Mutations in a minibinder against a Campylobacterales methyltransferase

The target was a class I SAM-dependent methyltransferase from Campylobacterales.

Target sequence: MSNIYHFYKIFFKKFNIKTISDVGCGDWQFSKNIDFSGISYTGYDVANFVITRNLKNFLAHNINFMCYDGDFDKVKDADLLICKDVLQHLDNDKISHFIANLPRFKYALIANDLLDSPSLNAQINTGQYRPLNLRKEPFNLSCEPVFWIKRMPKEPDICVMLWQNNK

Starting binder sequence: GAEEAFERAVELFIRAARLVVRYVEEGGDVREVYEEFMRLFRRFLEAFRAYLEAMGGRPDPVHLNNLEARADNARLQAELLERELRR

Predicted structure:
Amino acid sequence: MSNIYHFYKIFFKKFNIKTISDVGCGDWQFSKNIDFSGISYTGYDVANFVITRNLKNFLAHNINFMCYDGDFDKVKDADLLICKDVLQHLDNDKISHFIANLPRFKYALIANDLLDSPSLNAQINTGQYRPLNLRKEPFNLSCEPVFWIKRMPKEPDICVMLWQNNK
Amino acid sequence: GAEEAFERAVELFIRAARLVVRYVEEGGDVREVYEEFMRLFRRFLEAFRAYLEAMGGRPDPVHLNNLEARADNARLQAELLERELRR
């Protein structure tokens, strides 16, 4: 876990990241340790109470938070889209809509539990859970693993995948 | 100049956001909160406009992203307060 913050610092410099939209920013207990110096960051979450607490605790000149209804069309264009531990709870139609929005960004870092499971990529009702591999059917997204967060034995590792806009 | 206008706009937004946080946590008269929020939001928009003028129509993309995101958030908060006021 400690090396993930260094990964972000190096990534932001390497890819000249100046603006970030973070979908499903949560209570910001992980992200508070990321160095966003020189970056305009906006975190989005559907839970108003979470956004209210983040505004109280973490609002800064370069850090903003916004409650939204889950519609990816409402997420602001940026150099980098971050989406950590969100898509695993969305039905496949919503994931397809997320993917359709990727061209609005230069890069995306998408983190999901990587688990070889019979339920992989299964259609679910939004709010449920299943593991995802966006590189496989039905999504077939051209993205690459770039960082792994190792967890306790018998827990799936978290894979951070990089999607790059080729246009 | 432009940097002063940018910082003014961000500070006004932060004051408006803190007002809403206090209202959510402590309650209060929603009409009074709405009126003060709208006063701060109008001043924010004036500072944003001043920033754009100082940059001669060529704003820094990072500053523009920041202020546009805050304007979107403030617009949403205004709508939510207005709905609560009408209840």
């Amino acid at each position: 876990m400690s090396n993930i913050y260094h990964f972000y610092k190096i990534f932001f410099k390497k890819f000249n990241i100046k603006t970030i939209s973070d979908v499903g920013c949560g209570d910001w207990q992980f992200s508070k340790n990321i160095d966003f110096s020189g970056i305009s960051y906006t975190g989005y979450d559907v839970a108003n109470f979470v956004i209210t607490r983040n505004l109280k605790n973490f609002l800064a000149h370069n850090i903003n938070f916004m409650c939204y209804d889950g519609d990816f069309d409402k997420v602001k264009d940026a150099d980098l889209l971050i989406c950590k531990d969100v898509l695993q709870h969305l039905d496949n139609d919503k994931i397809s809509h997320f993917i359709a929005n990727l061209p609005r960004f230069k890069y995306a870092l998408i983190a999901n539990d990587l688990l070889d499971s019979p339920s992989l990529n299964a259609q679910i009702n939004t709010g449920q859970y299943r593991p995802l591999n966006l590189r496989k059917e039905p999504f077939n997204l051209s993205c690459e693993p770039v960082f792994w967060i190792k967890r306790m034995p018998k827990e799936p590792d978290i894979c951070v995948m990089l999607w790059q806009n080729n246009k | 100049g432009a940097e002063e206008a940018f910082e003014r706009a961000v500070e006004l937004f932060i004051r408006a956001a803190r007002l809403v946080v206090r209202y959510v946590e402590e309650g209060g008269d929603v009409r009074e909160v709405y009126e003060e929020f709208m006063r701060l939001f109008r001043r924010f928009l004036e500072a944003f406009r001043a920033y754009l003028e100082a940059m001669g129509g060529r704003p820094d993309p990072v500053h523009l992203n920041n202020l546009e995101a805050r304007a979107d958030n403030a617009r949403l908060q205004a709508e939510l307060l207005e709905r609560e006021l009408r209840r």

All structures and binding effects described here were predicted by computation, not measured.

The first design carried V10L, at a binder helix 1 valine that rested against target His61. Its predicted interaction with the target was far weaker than that of its parent, the starting binder. No reliable pose emerged, so the new contacts were unknown, but leucine may have been too long for the space beside the histidine.

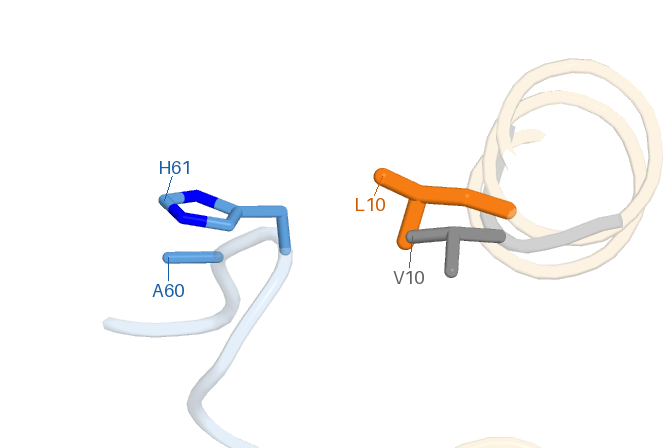
V10L near target Ala60 and His61, with the old side chain gray, the new one orange and target residues blue. These views use one predicted model apiece and draw its polar contacts as dashes; some don't hold up in repeat predictions, and the text doesn't count them.

E68D/R70W altered binder helix 3, where Glu68 formed a salt bridge with target Lys76. Binder Arg70 hydrogen-bonded to the backbone of target Ala60 and His61 and touched target Asn64. Relative to the parent, this design was severely impaired in predicted binding. It could not be placed with confidence, possibly because a rigid indole could not reproduce arginine's backbone bonds, although the shortened acid may also have mattered.

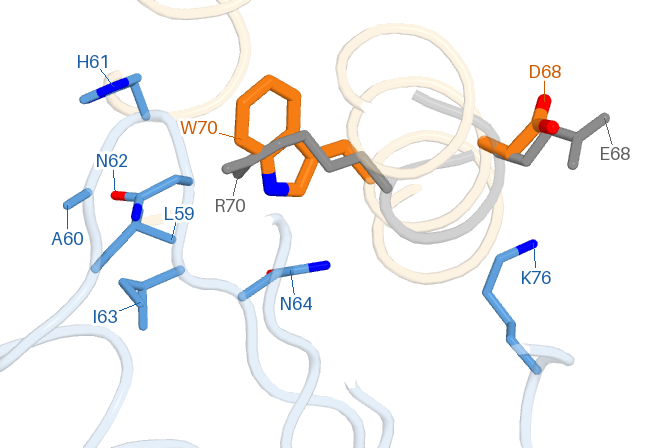
R70W and E68D with target Leu59 to Asn64 and Lys76.

F13M replaced a binder helix 1 phenylalanine that lay against target Asn64. Computed binding strength was far higher than for the parent, and this design became the new parent. Binder Met13 made no persistent target contact, so its contacts did not explain the gain. Removing the bulky phenyl ring may have let the helices settle better on the target.

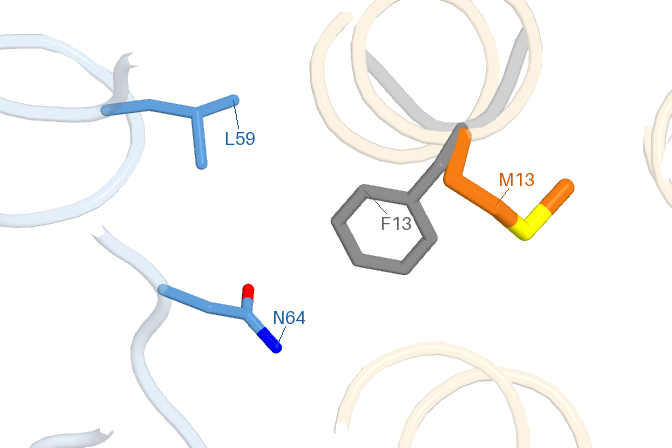
F13M with target Leu59 and Asn64.

E7D/R70V changed binder Glu7, which grazed target His61, and binder Arg70, with its bonds to the target's Ala60–His61 loop. The design was predicted to perform far worse than the parent and was dropped. Its pose was uncertain, but a short, nonpolar valine side chain could not have supplied those hydrogen bonds.

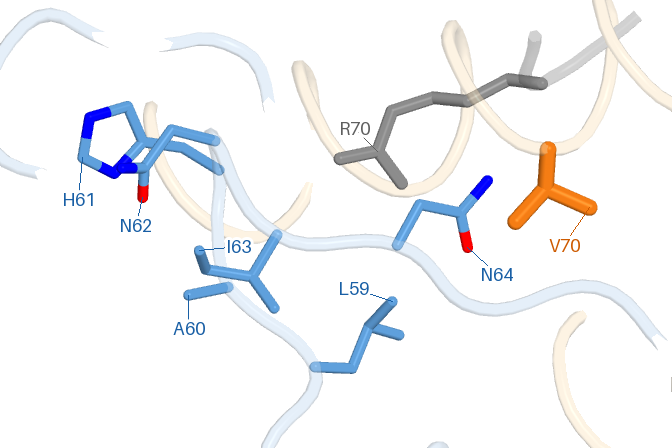
R70V with target Leu59 to Asn64.

R42E/N73Q changed binder Arg42, on helix 2 and without lasting target contact, and binder Asn73, which in this parent touched only target Met66. On this prediction, the pair made binding stronger, and both mutations were carried forward. Binder Glu42 stayed out of contact, while Gln73 kept target Met66 and hydrogen-bonded to target Asn64 and the Phe65 backbone. The longer amide plausibly reached this strand better, though neither mutation was tested alone.

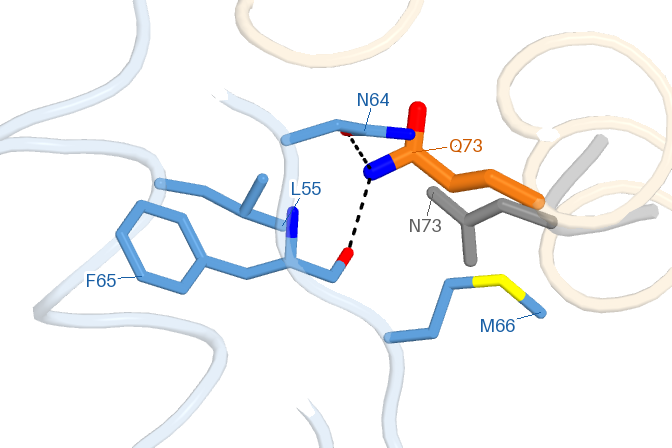
N73Q with target Leu55, Asn64, Phe65 and Met66.

E25S/R70F replaced binder Glu25, salt-bridged to target Lys56, and the binder's loop-bound Arg70. The modelled interaction was much weaker than the parent's. Binder Ser25 had no stable partner, and Phe70 leaned on target Leu59 and Asn64 without bonding to the backbone. Nonpolar contact apparently did not make up for the polar interactions lost at the two sites.

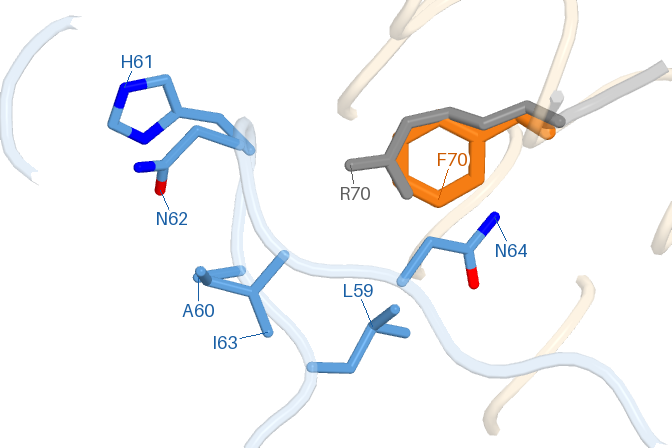
R70F with target Leu59 to Asn64.

V62L/E68F changed binder Val62, which contacted target Lys18, and binder Glu68, the partner of target Lys76. Predicted binding was greatly impaired relative to the parent. No dependable pose was available to separate the effects, although removing a negative charge beside a lysine was one plausible cost.

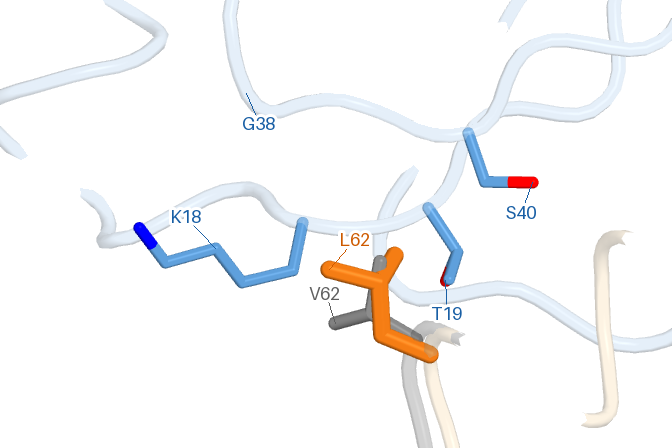
V62L with target Lys18, Thr19, Gly38 and Ser40.

V10S/Q73Y altered binder Val10, against target His61, and binder Gln73, along the target strand from Asn64 to Met66. Binding strength in the model seemed lower than for the parent. Binder Ser10 only brushed the histidine, and Tyr73 met target Leu55 instead of the strand. Reduced packing and lost hydrogen bonds could each have contributed.

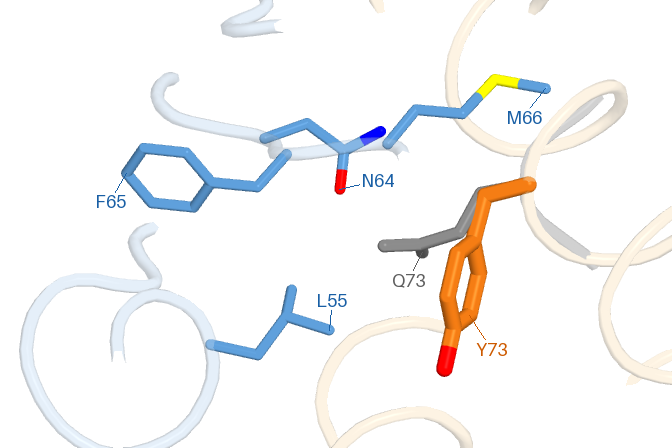
Q73Y with target Leu55, Asn64, Phe65 and Met66.

E7R reversed the charge of binder Glu7, which in this parent lay against target His61. The design was predicted to perform about on par with the parent, which was retained. Binder Arg7 scarcely reached the histidine, while binder Ile14 gained contact with it and Phe6 lost contact. Charge at this position therefore seemed to matter little.

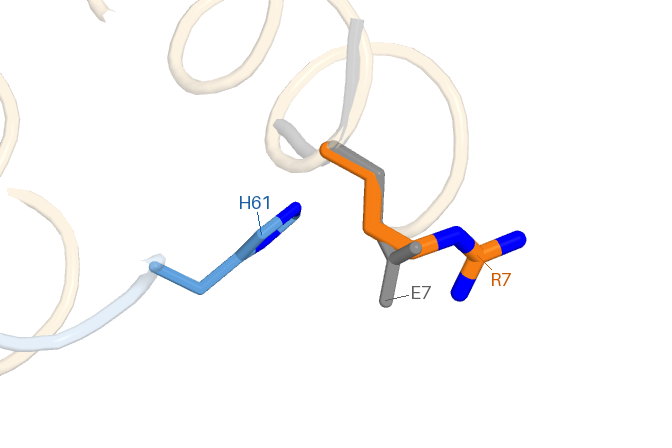
E7R with target His61.

I14N/N66S changed binder Ile14, which touched target Leu59, and binder Asn66, which hydrogen-bonded to target Ser40 and the His61 backbone. By this prediction, the mutations made binding far weaker. Both new residues kept those contacts, but binder Phe6, Asn65 and Arg70 lost interactions with target His61, Asp77 and Asn64, respectively. A polar group beside leucine, or a shorter link to the loop, may have shifted the binder.

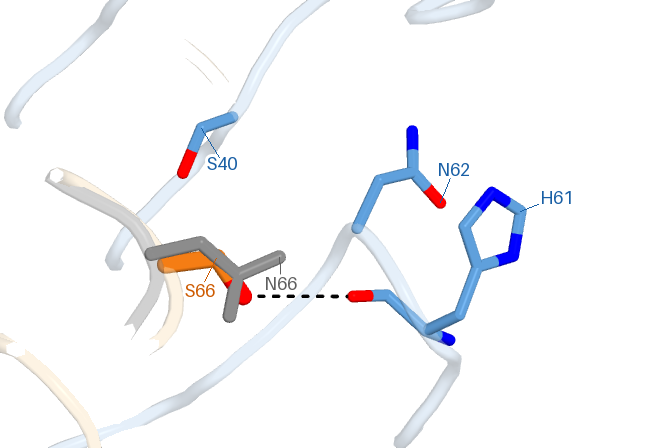
N66S with target Ser40, His61 and Asn62.

E68M/A69V replaced binder Glu68, paired with target Lys76, and binder Ala69, which lightly touched target Thr42, Asn64, Met66 and Lys76. The computed interaction was far weaker than that of the parent. Binder Met68 barely met the lysine, which paired with binder Asp72 instead. Binder Val69 pressed against the residues alanine had skimmed, while binder Asn66, Arg70 and Leu76 lost contacts. The branched side chain may have wedged helix 3 outward, though its effect was not isolated.

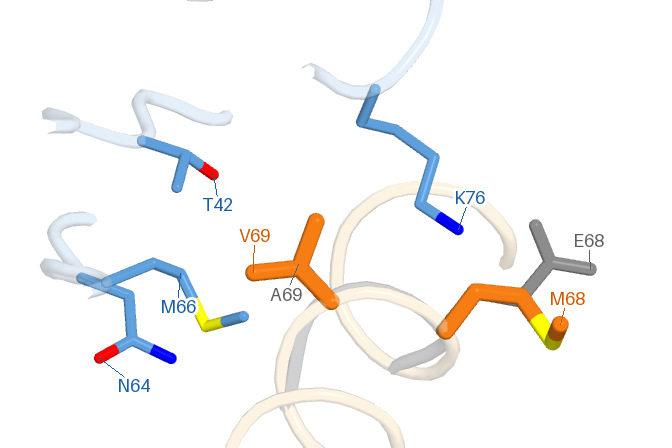
A69V and E68M with target Thr42, Asn64, Met66 and Lys76.

V10A/E68D shortened binder Val10 and Glu68, the partners of target His61 and Lys76. Compared with the parent, the design was strongly impaired in modelled binding. Binder Ala10 hardly touched the histidine, whereas Asp68 kept the salt bridge and binder Asp72 added another. Charge pairing was evidently not enough, and either looser packing or the shorter acid's geometry may have been responsible.

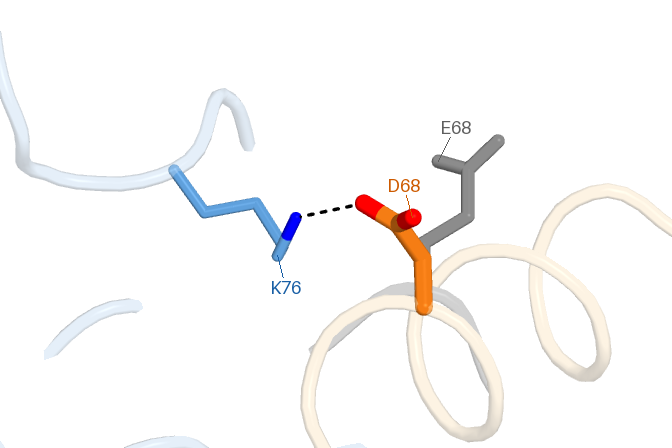
E68D with target Lys76.

R18S/R70H replaced binder Arg18, marginally in contact with target Leu59, and binder Arg70, bonded to the target loop. Predicted binding strength was far below the parent's. Binder Ser18 made no lasting contact, His70 only skimmed the loop, and binder Asn65 and Gln73 lost bonds to the target backbone. Histidine probably lacked the reach of Arg70, although R18S could have contributed.

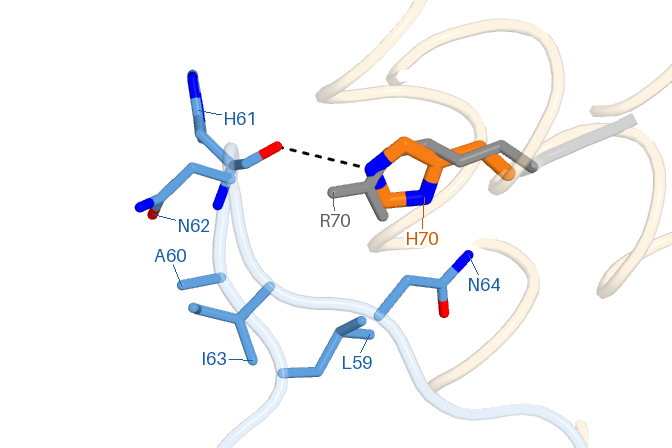
R70H with target Leu59 to Asn64.

M13H/L76N changed binder Met13, which had no regular target partner, and binder Leu76, which rested on target Met66. The design was predicted to perform better than the parent and replaced it. Binder His13 grazed target Leu59 and Asn64, and binder Asn76 hydrogen-bonded to the backbone of target Cys67. Binder Glu68 gained packing against target Lys76, while binder Arg70 lost contact with target Asn64 and binder Gln73 lost its bond to target Phe65. The new backbone bond may have helped offset these losses, but neither mutation could be credited alone.

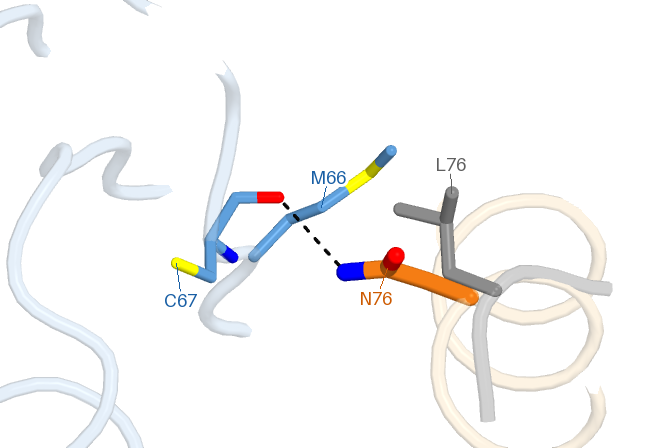
L76N with target Met66 and Cys67.

A17W enlarged a binder helix 1 alanine that only just reached target Leu59. On this prediction, the mutation made binding far weaker, and it was discarded. Binder Trp17 lay against target Leu55 and Leu59, and binder Gln73 regained its strand bonds, but binder Glu7, Ile14 and Val21 lost contact with target His61, Ala60 and Thr52, respectively. The large ring probably displaced helix 1.

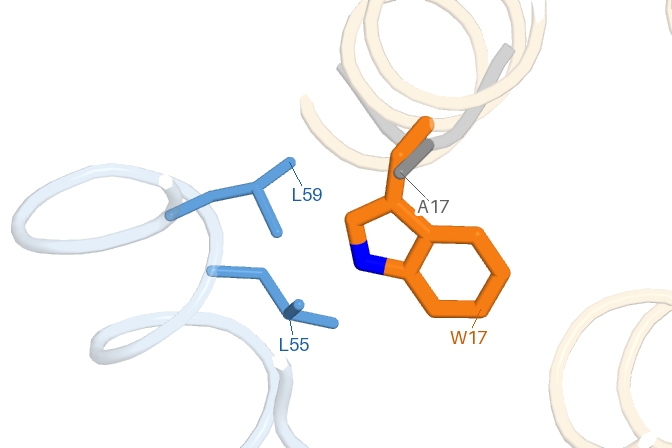
A17W with target Leu55 and Leu59.

The best design overall carried F13H/R42E/N73Q/L76N relative to the start. It was predicted to bind far better than the starting binder, with a confidently modelled interface.

Final binder sequence: GAEEAFERAVELHIRAARLVVRYVEEGGDVREVYEEFMRLFERFLEAFRAYLEAMGGRPDPVHLNNLEARADQARNQAELLERELRR

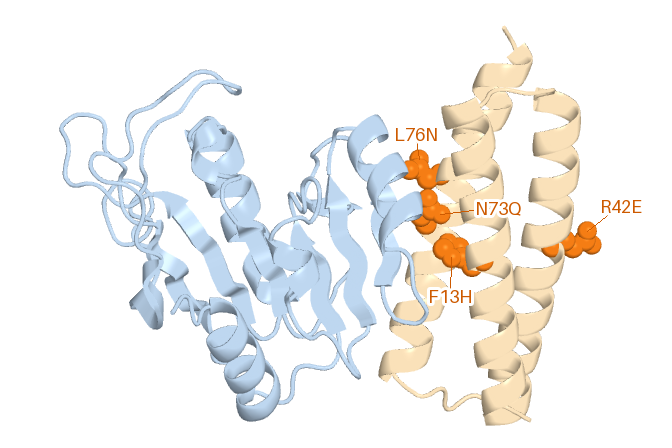
The final complex, with the target pale blue, the binder pale orange and side chains that differ from the start as orange spheres.

Overall, the predictions favored a binder that met this target through helices 1 and 3. On helix 1, nonpolar Phe6, Val10, Ile14, Val21 and Val24 covered the target surface from His61 to Thr52, and binder Glu25 paired with target Lys56. Valine appeared to be the preferred size at binder position 10, alanine was favored over tryptophan at 17, and designs with methionine or histidine at 13 outperformed those with phenylalanine.

On helix 3, the predictions favored polar side chains able to reach the target backbone: binder Asn65 to target Asp77, Asn66 and Arg70 to the target's Ala60–His61 loop, and Asn76 to target Cys67. They also favored binder Glu68 beside target Lys76, a small Ala69 over target Thr42, and Gln73 along target Asn64 and Met66. Every design that replaced binder Glu68 or Arg70 was predicted to bind far worse, although each carried a second mutation. The predictions thus argued against replacing those charged residues or adding bulk at binder positions 10, 17 and probably 69, even where a larger side chain made new contacts.